The surface at stake is a patch of exposed strand and neighbouring loops, rich in leucine, isoleucine and proline, ringed by lysines and a few acids. It belongs to Cas5, a type I-B CRISPR-associated protein from Methanococcus, and the binder laid across it is a nanobody. Everything below, structures and outcomes alike, is computed by a model scoring the interface; nothing has been measured.

Target sequence, possibly one domain of the protein: MKSVVFSAKSEYGRFRKPYTTTSALTFLCIHPVAAKGLIGSLMGIDKSDLYEETKDLKIGIEVLGEINKDLQSVKLLSLKNGMFHFPSNIEFLRCPHYRFYVTWNENKLNELNDKLNVGEWEFTPYLGVSESIAKINHEGMSEVLKVNKADFVNTIIPTKNILPKINLNIKMYSDKIPVKNNSNREYIEYEKIVFAEKNPLYGEISSDDIYQVGGKNVYFF
Starting nanobody: QVQLQESGGGLVQPGGSLRLSCAASGRTDSIGNMSWFRQAPGKEREFVATANLDRSDPFYADSVQGRFTVSRDNAKNTVYLQMNSLKPEDTAVYYCAILLDDDEDELEIYWGQGTQVTVSS

Co-folded model of the target and the binder:
């Protein structure tokens, strides 16, 4: 079994949290649903086909950049019938940078690898809704090897699958992110995940979904 | 807020034993990882042991493996460190540390005030 590996970065990214009214918040990193959308753009998959064509796609997400939230105030015009309230703050991620580990059916995986080699995209890639164009770098294709026991993971991982080792010199982050949507592009499943900033996350890992890809320990969503 | 209180430190002769306790109060339903660290005079704080939440195997630093045992009483939100066969090099301030299971954004390490352990004849 093989995985295609590529990285993406931009000046800004924004992974909008739904249902906010006073502040336009972002998830701390790209989530699996948005990552599948990015891959769909690289492959030229129409939004109406994305759900069905990516059902067997699995993704590992390594966070390569620091977590920097940039908060920008928006001044709104007053409304006739009272004070207009918000959003007054829009959160962006500054300099998001990710490595993706993709497994898929053999035909789709080979097509993705070929498109990454050529470097031409049918649809413009971006990291969320920030309008910053993503720079994509192909890193290659590697074997996927099952790992029976690992004491670290290089990707984001559900908190239920690891007891993190406290490390005094490394920042750790947690967020509740969408991991599945439906055919109407609605988020239907969320997962609380944890990761270390720019470092492997060490700890006691209890998951059957850890694999080694090119010397990295990857959790696939 | 969570508060940590260590106790059980003291003076003991080489080869002796001590049992440290760390009691947590406040957001105790959110307690995730609980660990012991220690800091000897003039040295950096170092890992000693991790008490797991519901997993079978606590983890120990090599220097204490086989001599120290960690356990946890979830009903009392208390973690224990049983220290046997103590050596002069175990002399340090021992700290309890936790990560909260329900924290978001940057995870913070919460520390107790520490308890002194001195191994000397």

Residues are numbered sequentially along each chain. In the starting pose, the target's L163, P164, I166 and L168 meet the binder's N33, T50, F37, L99 and I109, among others. The CDR3 loop also runs along the target's M172, Y173 and S174, with K192 close by. Two binder acids sit awkwardly near target acids: D57 by E204, and E104 by D175. Each round mutates the parent sequence, meaning the best design so far, and a variant becomes the new parent only if its predicted binding improves.

Round 1: D102L

Problem: D102 is in CDR3, where it makes only slight contact with the target's K192. For predicted binding to the target, is the D102L variant an upgrade or a downgrade?

Solution: A downgrade, and a large one by the model's reckoning. The parent sequence stays as it was. D102 offers a negative charge close to a lysine, while leucine offers only a greasy side chain. Losing that charge may be part of the cause, but the model finds no reliable pose for the variant, so there are no new contacts to check this against.

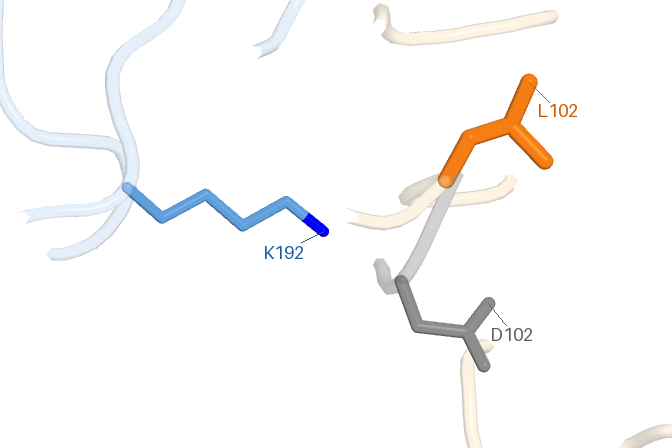
Binder mutation D102L near the target's K192, with the old side chain in gray, the new one in orange, target residues in blue, and the variant laid onto the earlier pose. Throughout, dashed lines are the polar contacts of just the one model drawn; the text goes by what most predictions agree on, which may be fewer bonds.

Round 2: R55N

Problem: R55, in CDR2, hydrogen-bonds through its side chain to the backbone of the target's K160 and also rests against L163. Tell me whether the R55N variant is predicted to gain or lose affinity for the target.

Solution: It loses affinity, with a large predicted drop, and R55 stays. Asparagine is still polar but much shorter than arginine, so it probably cannot do both jobs at once. The variant's own placement is too uncertain to show which contact goes.

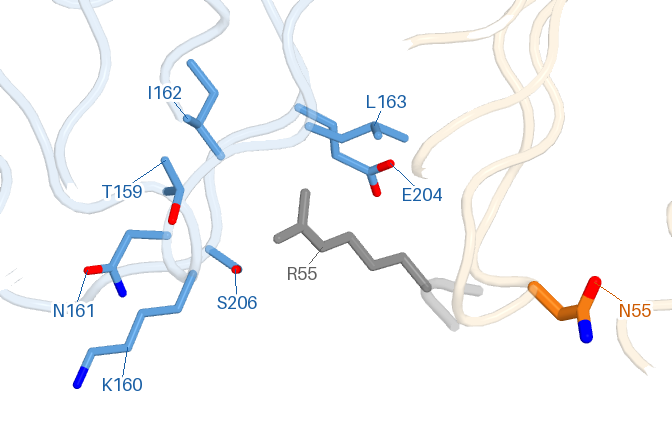
Binder mutation R55N, laid onto the earlier pose, with target residues including K160, I162, L163 and E204.

Round 3: D102Y + D103L

Problem: Two neighbouring CDR3 acids change together. D102 lightly touches the target's K192, and D103 hydrogen-bonds to K192 through its own backbone. Does D102Y + D103L bring about stronger predicted binding than that of the parent sequence?

Solution: No, predicted binding weakens greatly, and neither mutation is carried forward. The pair strips two negative charges from the neighbourhood of a lysine, a plausible reason for the fall. The blame cannot be divided between them, although D102L alone also did badly. Again the model does not commit to a pose.

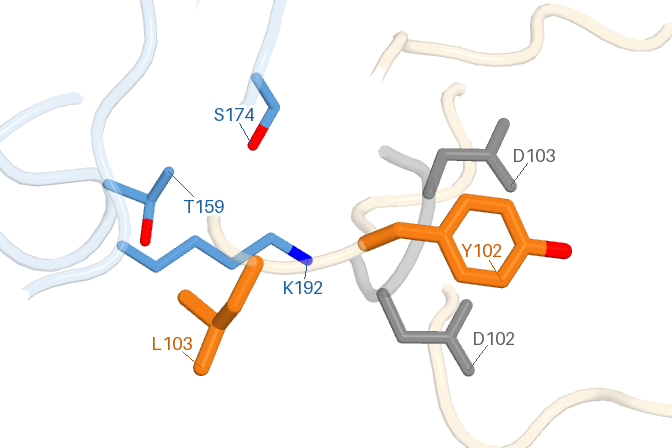
Binder mutations D102Y and D103L, laid onto the earlier pose, with the target's T159, S174 and K192.

Round 4: L107F

Problem: L107 is at the heart of the CDR3 contact. Its backbone pairs with the backbone of the target's M172, and its side chain nestles against M172, Y173 and S174. Would you kindly tell me whether the L107F variant is a gain or a loss for predicted binding, in your view?

Solution: Seemingly a loss, and a large one, so leucine remains. Phenylalanine is also hydrophobic, so greasiness alone is not the issue; its greater bulk may be too much for this spot. That stays a guess, since the variant has no trustworthy pose.

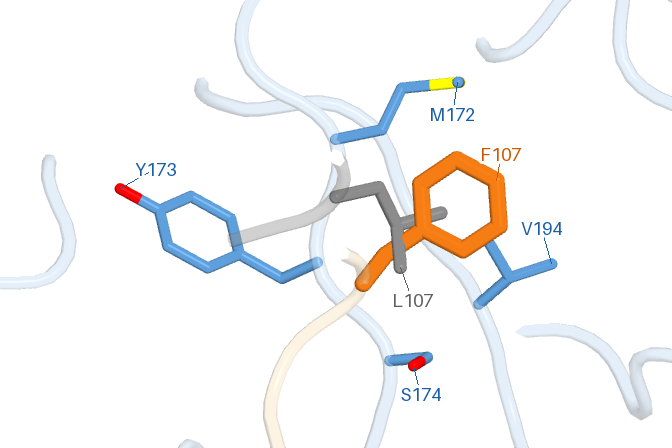
Binder mutation L107F beside the target's M172, Y173, S174 and V194.

Round 5: L53T + F59I

Problem: Both residues are in CDR2. L53 has no lasting contact with the target, while F59 lies against the target's K165. Would L53T + F59I be predicted to hurt how this binder sticks to the target?

Solution: Yes, it's predicted to hurt, and severely. The parent sequence is unchanged. Isoleucine is smaller than phenylalanine and lacks its aromatic ring, so it may cover K165 less well. Still, the mutations were tested only together, and no dependable pose exists to separate their effects.

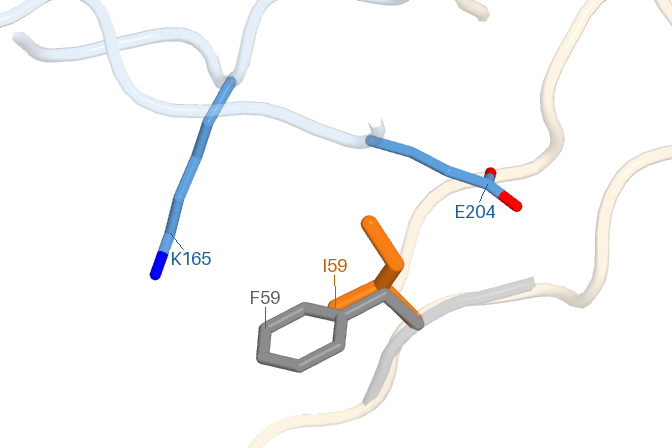
Binder mutation F59I, laid onto the earlier pose, with the target's K165 and E204.

Round 6: D105G

Problem: D105, in CDR3, forms a salt bridge with the target's K69, and its backbone hydrogen-bonds to the backbone of S174. Glycine has no side chain with which to keep the salt bridge. For predicted binding to the target, is the D105G variant an upgrade or a downgrade?

Solution: An upgrade, and a clear one in the model's view. D105G joins the parent sequence. The salt bridge with K69 disappears, while the backbone bond to S174 survives. The contacts show what the mutation costs but not what it earns, so the improvement goes unexplained.

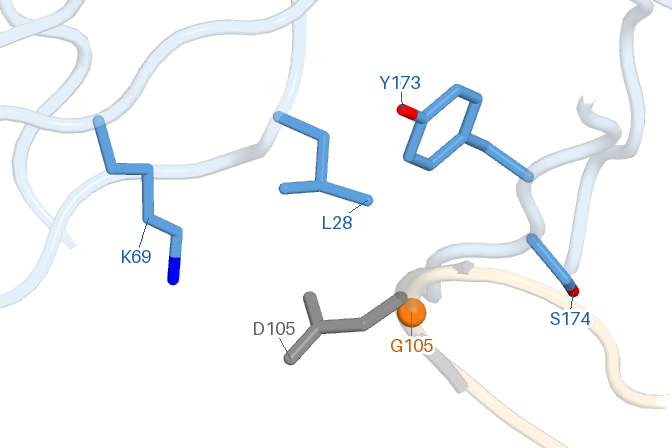
Binder mutation D105G near the target's L28, K69, Y173 and S174.

Round 7: G32F + D57S

Problem: G32, in CDR1, has no lasting contact with the target. D57, in CDR2, is an acid at the edge of the target's own acid, E204. Tell me whether the G32F + D57S variant is predicted to gain or lose affinity for the target.

Solution: It gains affinity, a clear predicted improvement, and both mutations are carried forward. F32 now covers the target's P164, and S57 rests against E204 without a matching negative charge. Each change looks sensible, but the round cannot say which one matters. Elsewhere N33 reaches I166, and T50 and S56 settle on L163, while the backbone bonds from D102 and D103 to K192 are lost.

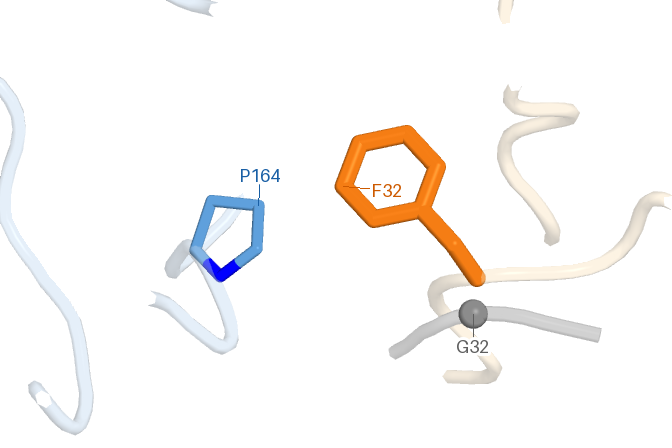
Binder mutation G32F beside the target's P164.

Round 8: N33Q + I109V

Problem: N33, in CDR1, hydrogen-bonds through its side chain to the backbone of the target's P164 and touches I166. I109, in CDR3, also packs against I166. Does N33Q + I109V bring about stronger predicted binding than that of the parent sequence?

Solution: No, predicted binding weakens by a large margin, and both mutations are dropped. Q33 keeps the bond to P164 but swaps I166 for P164 as its packing partner. V109 holds I166 and adds L168. Around them, F37 loses L168, F47 loses K165 and L53 loses L163, though F32 gains V194. The longer glutamine may fit less neatly than asparagine, but the pairing leaves this open.

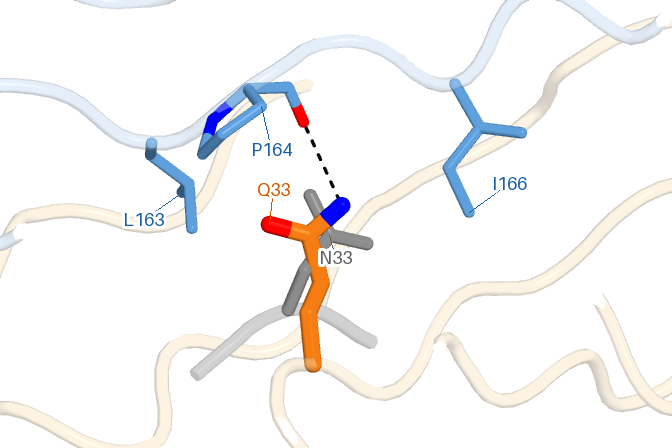
Binder mutation N33Q with the target's L163, P164 and I166.

Round 9: N33Q + D101R

Problem: N33Q returns, now with D101R. In the parent sequence D101, in CDR3, only grazes the target's K192. Would you kindly tell me whether the N33Q + D101R variant is a gain or a loss for predicted binding, in your view?

Solution: Seemingly a loss, again a large one, and neither mutation is kept. R101 looks busy: its side chain bonds to the backbone of S174 and forms a salt bridge with D175. Q33 keeps its bond to P164 but loses I166. Putting a positive charge where an acid sat near K192 may cost more than the new contacts return, though N33Q clouds the verdict.

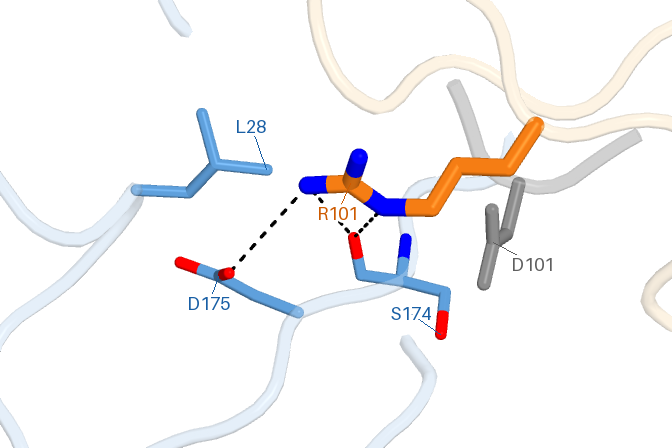
Binder mutation D101R with the target's L28, S174 and D175, the old binder laid onto the new pose.

Round 10: N52A

Problem: N52, in CDR2, lightly brushes the target's L163. Alanine is smaller and has no polar group. Would N52A be predicted to hurt how this binder sticks to the target?

Solution: No, it should help, actually: the model predicts a clear improvement, and N52A enters the parent sequence. A52 touches L163 as lightly as asparagine did. A small nonpolar side chain may simply be a better neighbour for leucine than a polar one. D103 also gains a backbone hydrogen bond to S174.

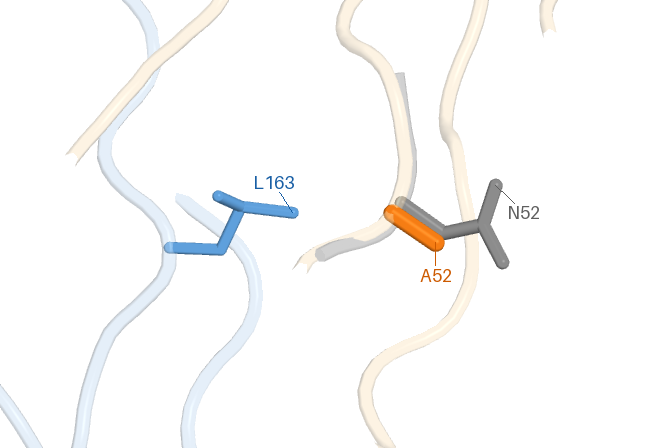
Binder mutation N52A beside the target's L163.

Round 11: P58T

Problem: P58, in CDR2, makes no lasting contact with the target. For predicted binding to the target, is the P58T variant an upgrade or a downgrade?

Solution: A downgrade, plain but not drastic as predicted, so proline stays. T58 now grazes L163 and E204, A52 packs on L163, and R55 bonds to the backbone of I162. Against that, N33 trades I166 for L163, S56 leaves L163, and D103 loses its bond to S174. With gains and losses this mixed, the contacts do not settle the cause.

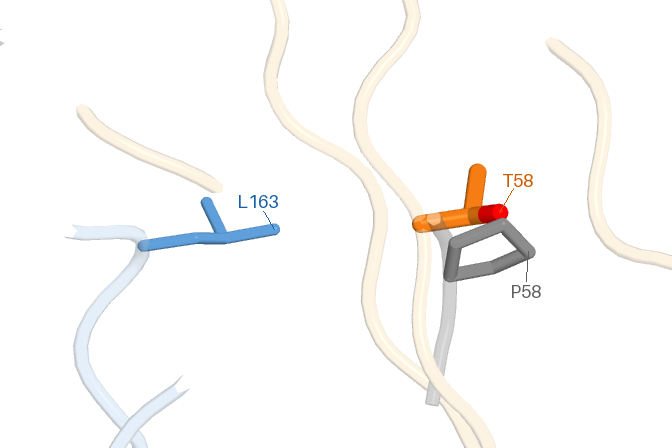
Binder mutation P58T near the target's L163.

Round 12: P58T + D101R

Problem: P58T comes back alongside D101R. In the current parent sequence, D101 packs on the target's K192 and forms a salt bridge with it. Tell me whether the P58T + D101R variant is predicted to gain or lose affinity for the target.

Solution: It loses affinity, and by a large predicted margin; both mutations are discarded. R101 again finds S174 and D175, but the salt bridge to K192 is gone. P58T alone caused a smaller drop, so D101R probably adds harm here, consistent with reversing the charge beside a lysine.

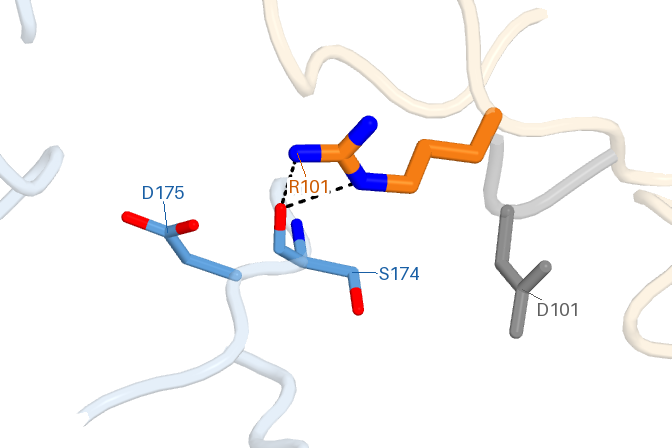
Binder mutation D101R with the target's S174 and D175, the old binder laid onto the new pose.

Round 13: S30G + N33Q

Problem: S30, in CDR1, has no lasting contact with the target. N33 still bonds to the backbone of P164 and packs on I166. Does S30G + N33Q bring about stronger predicted binding than that of the parent sequence?

Solution: No, predicted binding weakens greatly, and the parent sequence stands. Residue 30 touches nothing before or after. Q33 keeps the P164 bond and packs on L163 and P164, but I166 is lost once more, as is D103's bond to S174. The longer side chain again seems a poorer fit, though S30G cannot be cleared by its lack of contacts alone.

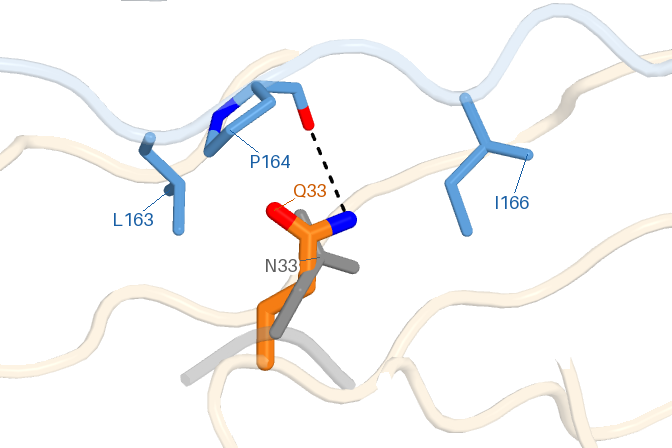
Binder mutation N33Q with the target's L163, P164 and I166.

Round 14: D101E + I109E

Problem: D101 pairs with the target's K192, and glutamate has the same charge on a longer side chain. I109 packs on the hydrophobic I166. Would you kindly tell me whether the D101E + I109E variant is a gain or a loss for predicted binding, in your view?

Solution: Seemingly a loss, plain rather than large, and neither mutation is kept. E101 holds the salt bridge but no longer packs on K192. E109 still touches I166 and bonds to the backbone of N167. Nearby, N33 loses I166, F37 loses L168 and F47 loses K165. A charged side chain in a greasy spot is a likely burden, but the two mutations are not separated.

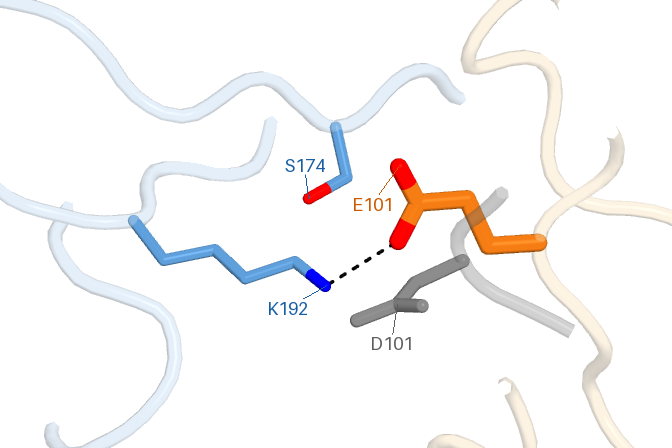
Binder mutation D101E with the target's S174 and K192, the old binder laid onto the new pose.

Round 15: E106Q

Problem: E106, in CDR3, rests against the target's K171 and Y173. Glutamine is nearly the same size but uncharged. Would E106Q be predicted to hurt how this binder sticks to the target?

Solution: No, likely no real effect, according to the model, and E106 is retained. Q106 touches the same two residues. The negative charge seems to matter little here, even with a lysine alongside.

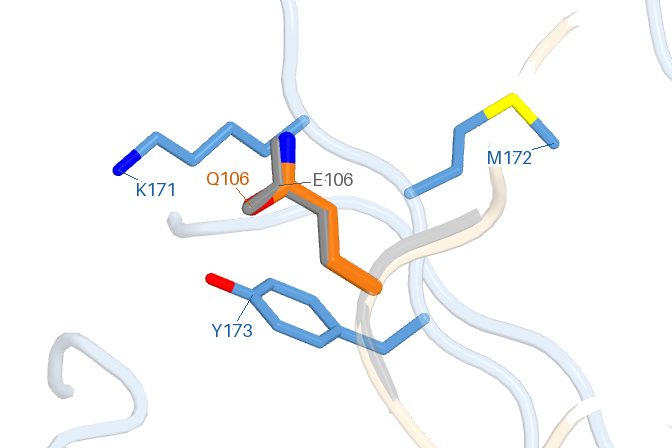
Binder mutation E106Q with the target's K171, M172 and Y173.

Round 16: S57G + L107G

Problem: S57 lightly touches the target's L163 and E204, while L107 still packs on M172, Y173 and S174. Glycine removes both side chains. For predicted binding to the target, is the S57G + L107G variant an upgrade or a downgrade?

Solution: A downgrade, and a large predicted one, so both residues stay. Losing leucine's hydrophobic side chain is the likelier culprit, given how much it touches, but the round does not isolate it. The model offers no firm pose for the variant.

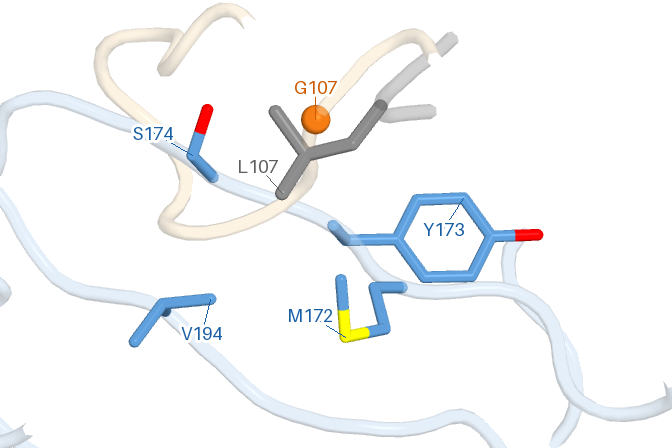
Binder mutation L107G, laid onto the earlier pose, with the target's M172, Y173, S174 and V194.

Round 17: L53W

Problem: L53, in CDR2, just grazes the target's L163. Tryptophan is far larger and aromatic. Tell me whether the L53W variant is predicted to gain or lose affinity for the target.

Solution: Neither; predicted affinity is essentially unchanged, and L53 remains. W53 touches L163 as lightly as leucine did, so the added size seems to find little to hold. S57 picks up packing on E204, with no visible benefit overall.

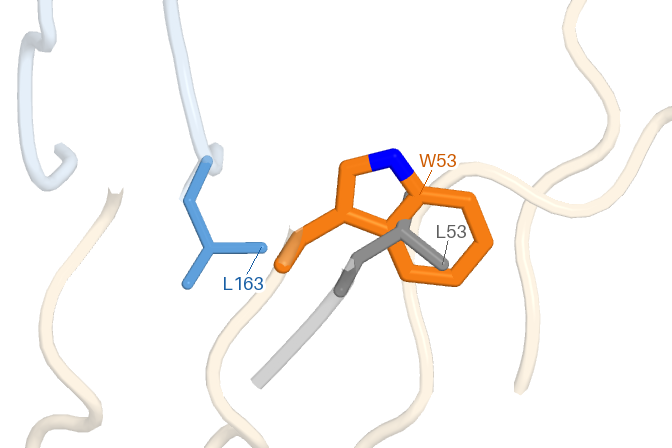
Binder mutation L53W beside the target's L163.

The best design overall is therefore the starting nanobody with D105G + G32F + D57S + N52A, and its predicted binding is far better than the start's.

Final nanobody: QVQLQESGGGLVQPGGSLRLSCAASGRTDSIFNMSWFRQAPGKEREFVATAALDRSSPFYADSVQGRFTVSRDNAKNTVYLQMNSLKPEDTAVYYCAILLDDDEGELEIYWGQGTQVTVSS

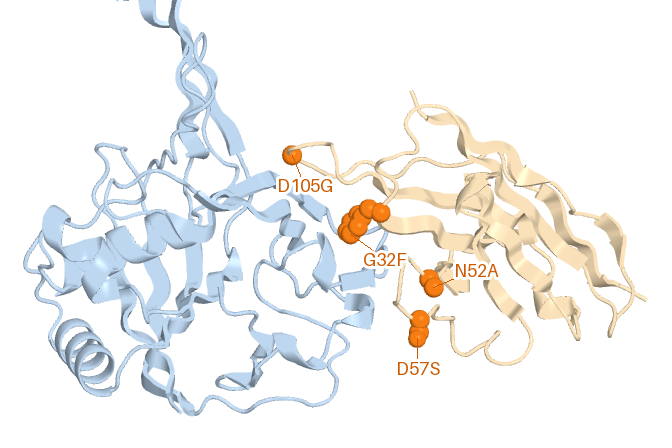
The whole final complex, with the target in pale blue, the binder in pale orange, and the side chains that differ from the start as orange spheres.

What this target wants from a binder

The predictions favor a hydrophobic core facing L163 to L168 on the target. The binder's F37, L99, I109 and W111 supply much of it, and F32 adds an aromatic side chain against P164. I109 is best left greasy, though its two replacements were tried only in company. Next to L163, small and nonpolar at position 52 scores better than polar, while extra bulk at position 53 brings nothing.

In CDR3, L107 looks like an anchor. Phenylalanine alone fails there, and glycine fails in a pair, so a medium-sized hydrophobic side chain seems to be needed. Near K192 the predictions favor acids: D102L fails alone, and D101R does badly in both of its pairings, despite reaching D175. Not every acid earns its place, however. D105 does better as glycine, and E106 can lose its charge at no predicted cost.

Two polar side chains appear to be worth protecting. R55 needs its length, and N33 seems to suit its place better than glutamine, which falls short in three different pairings. P58 is best kept too, although the contacts do not say why. What to avoid is a positive charge facing K192, oversized or missing side chains at L107, and probably an acid beside E204, since removing D57 was part of a successful pair.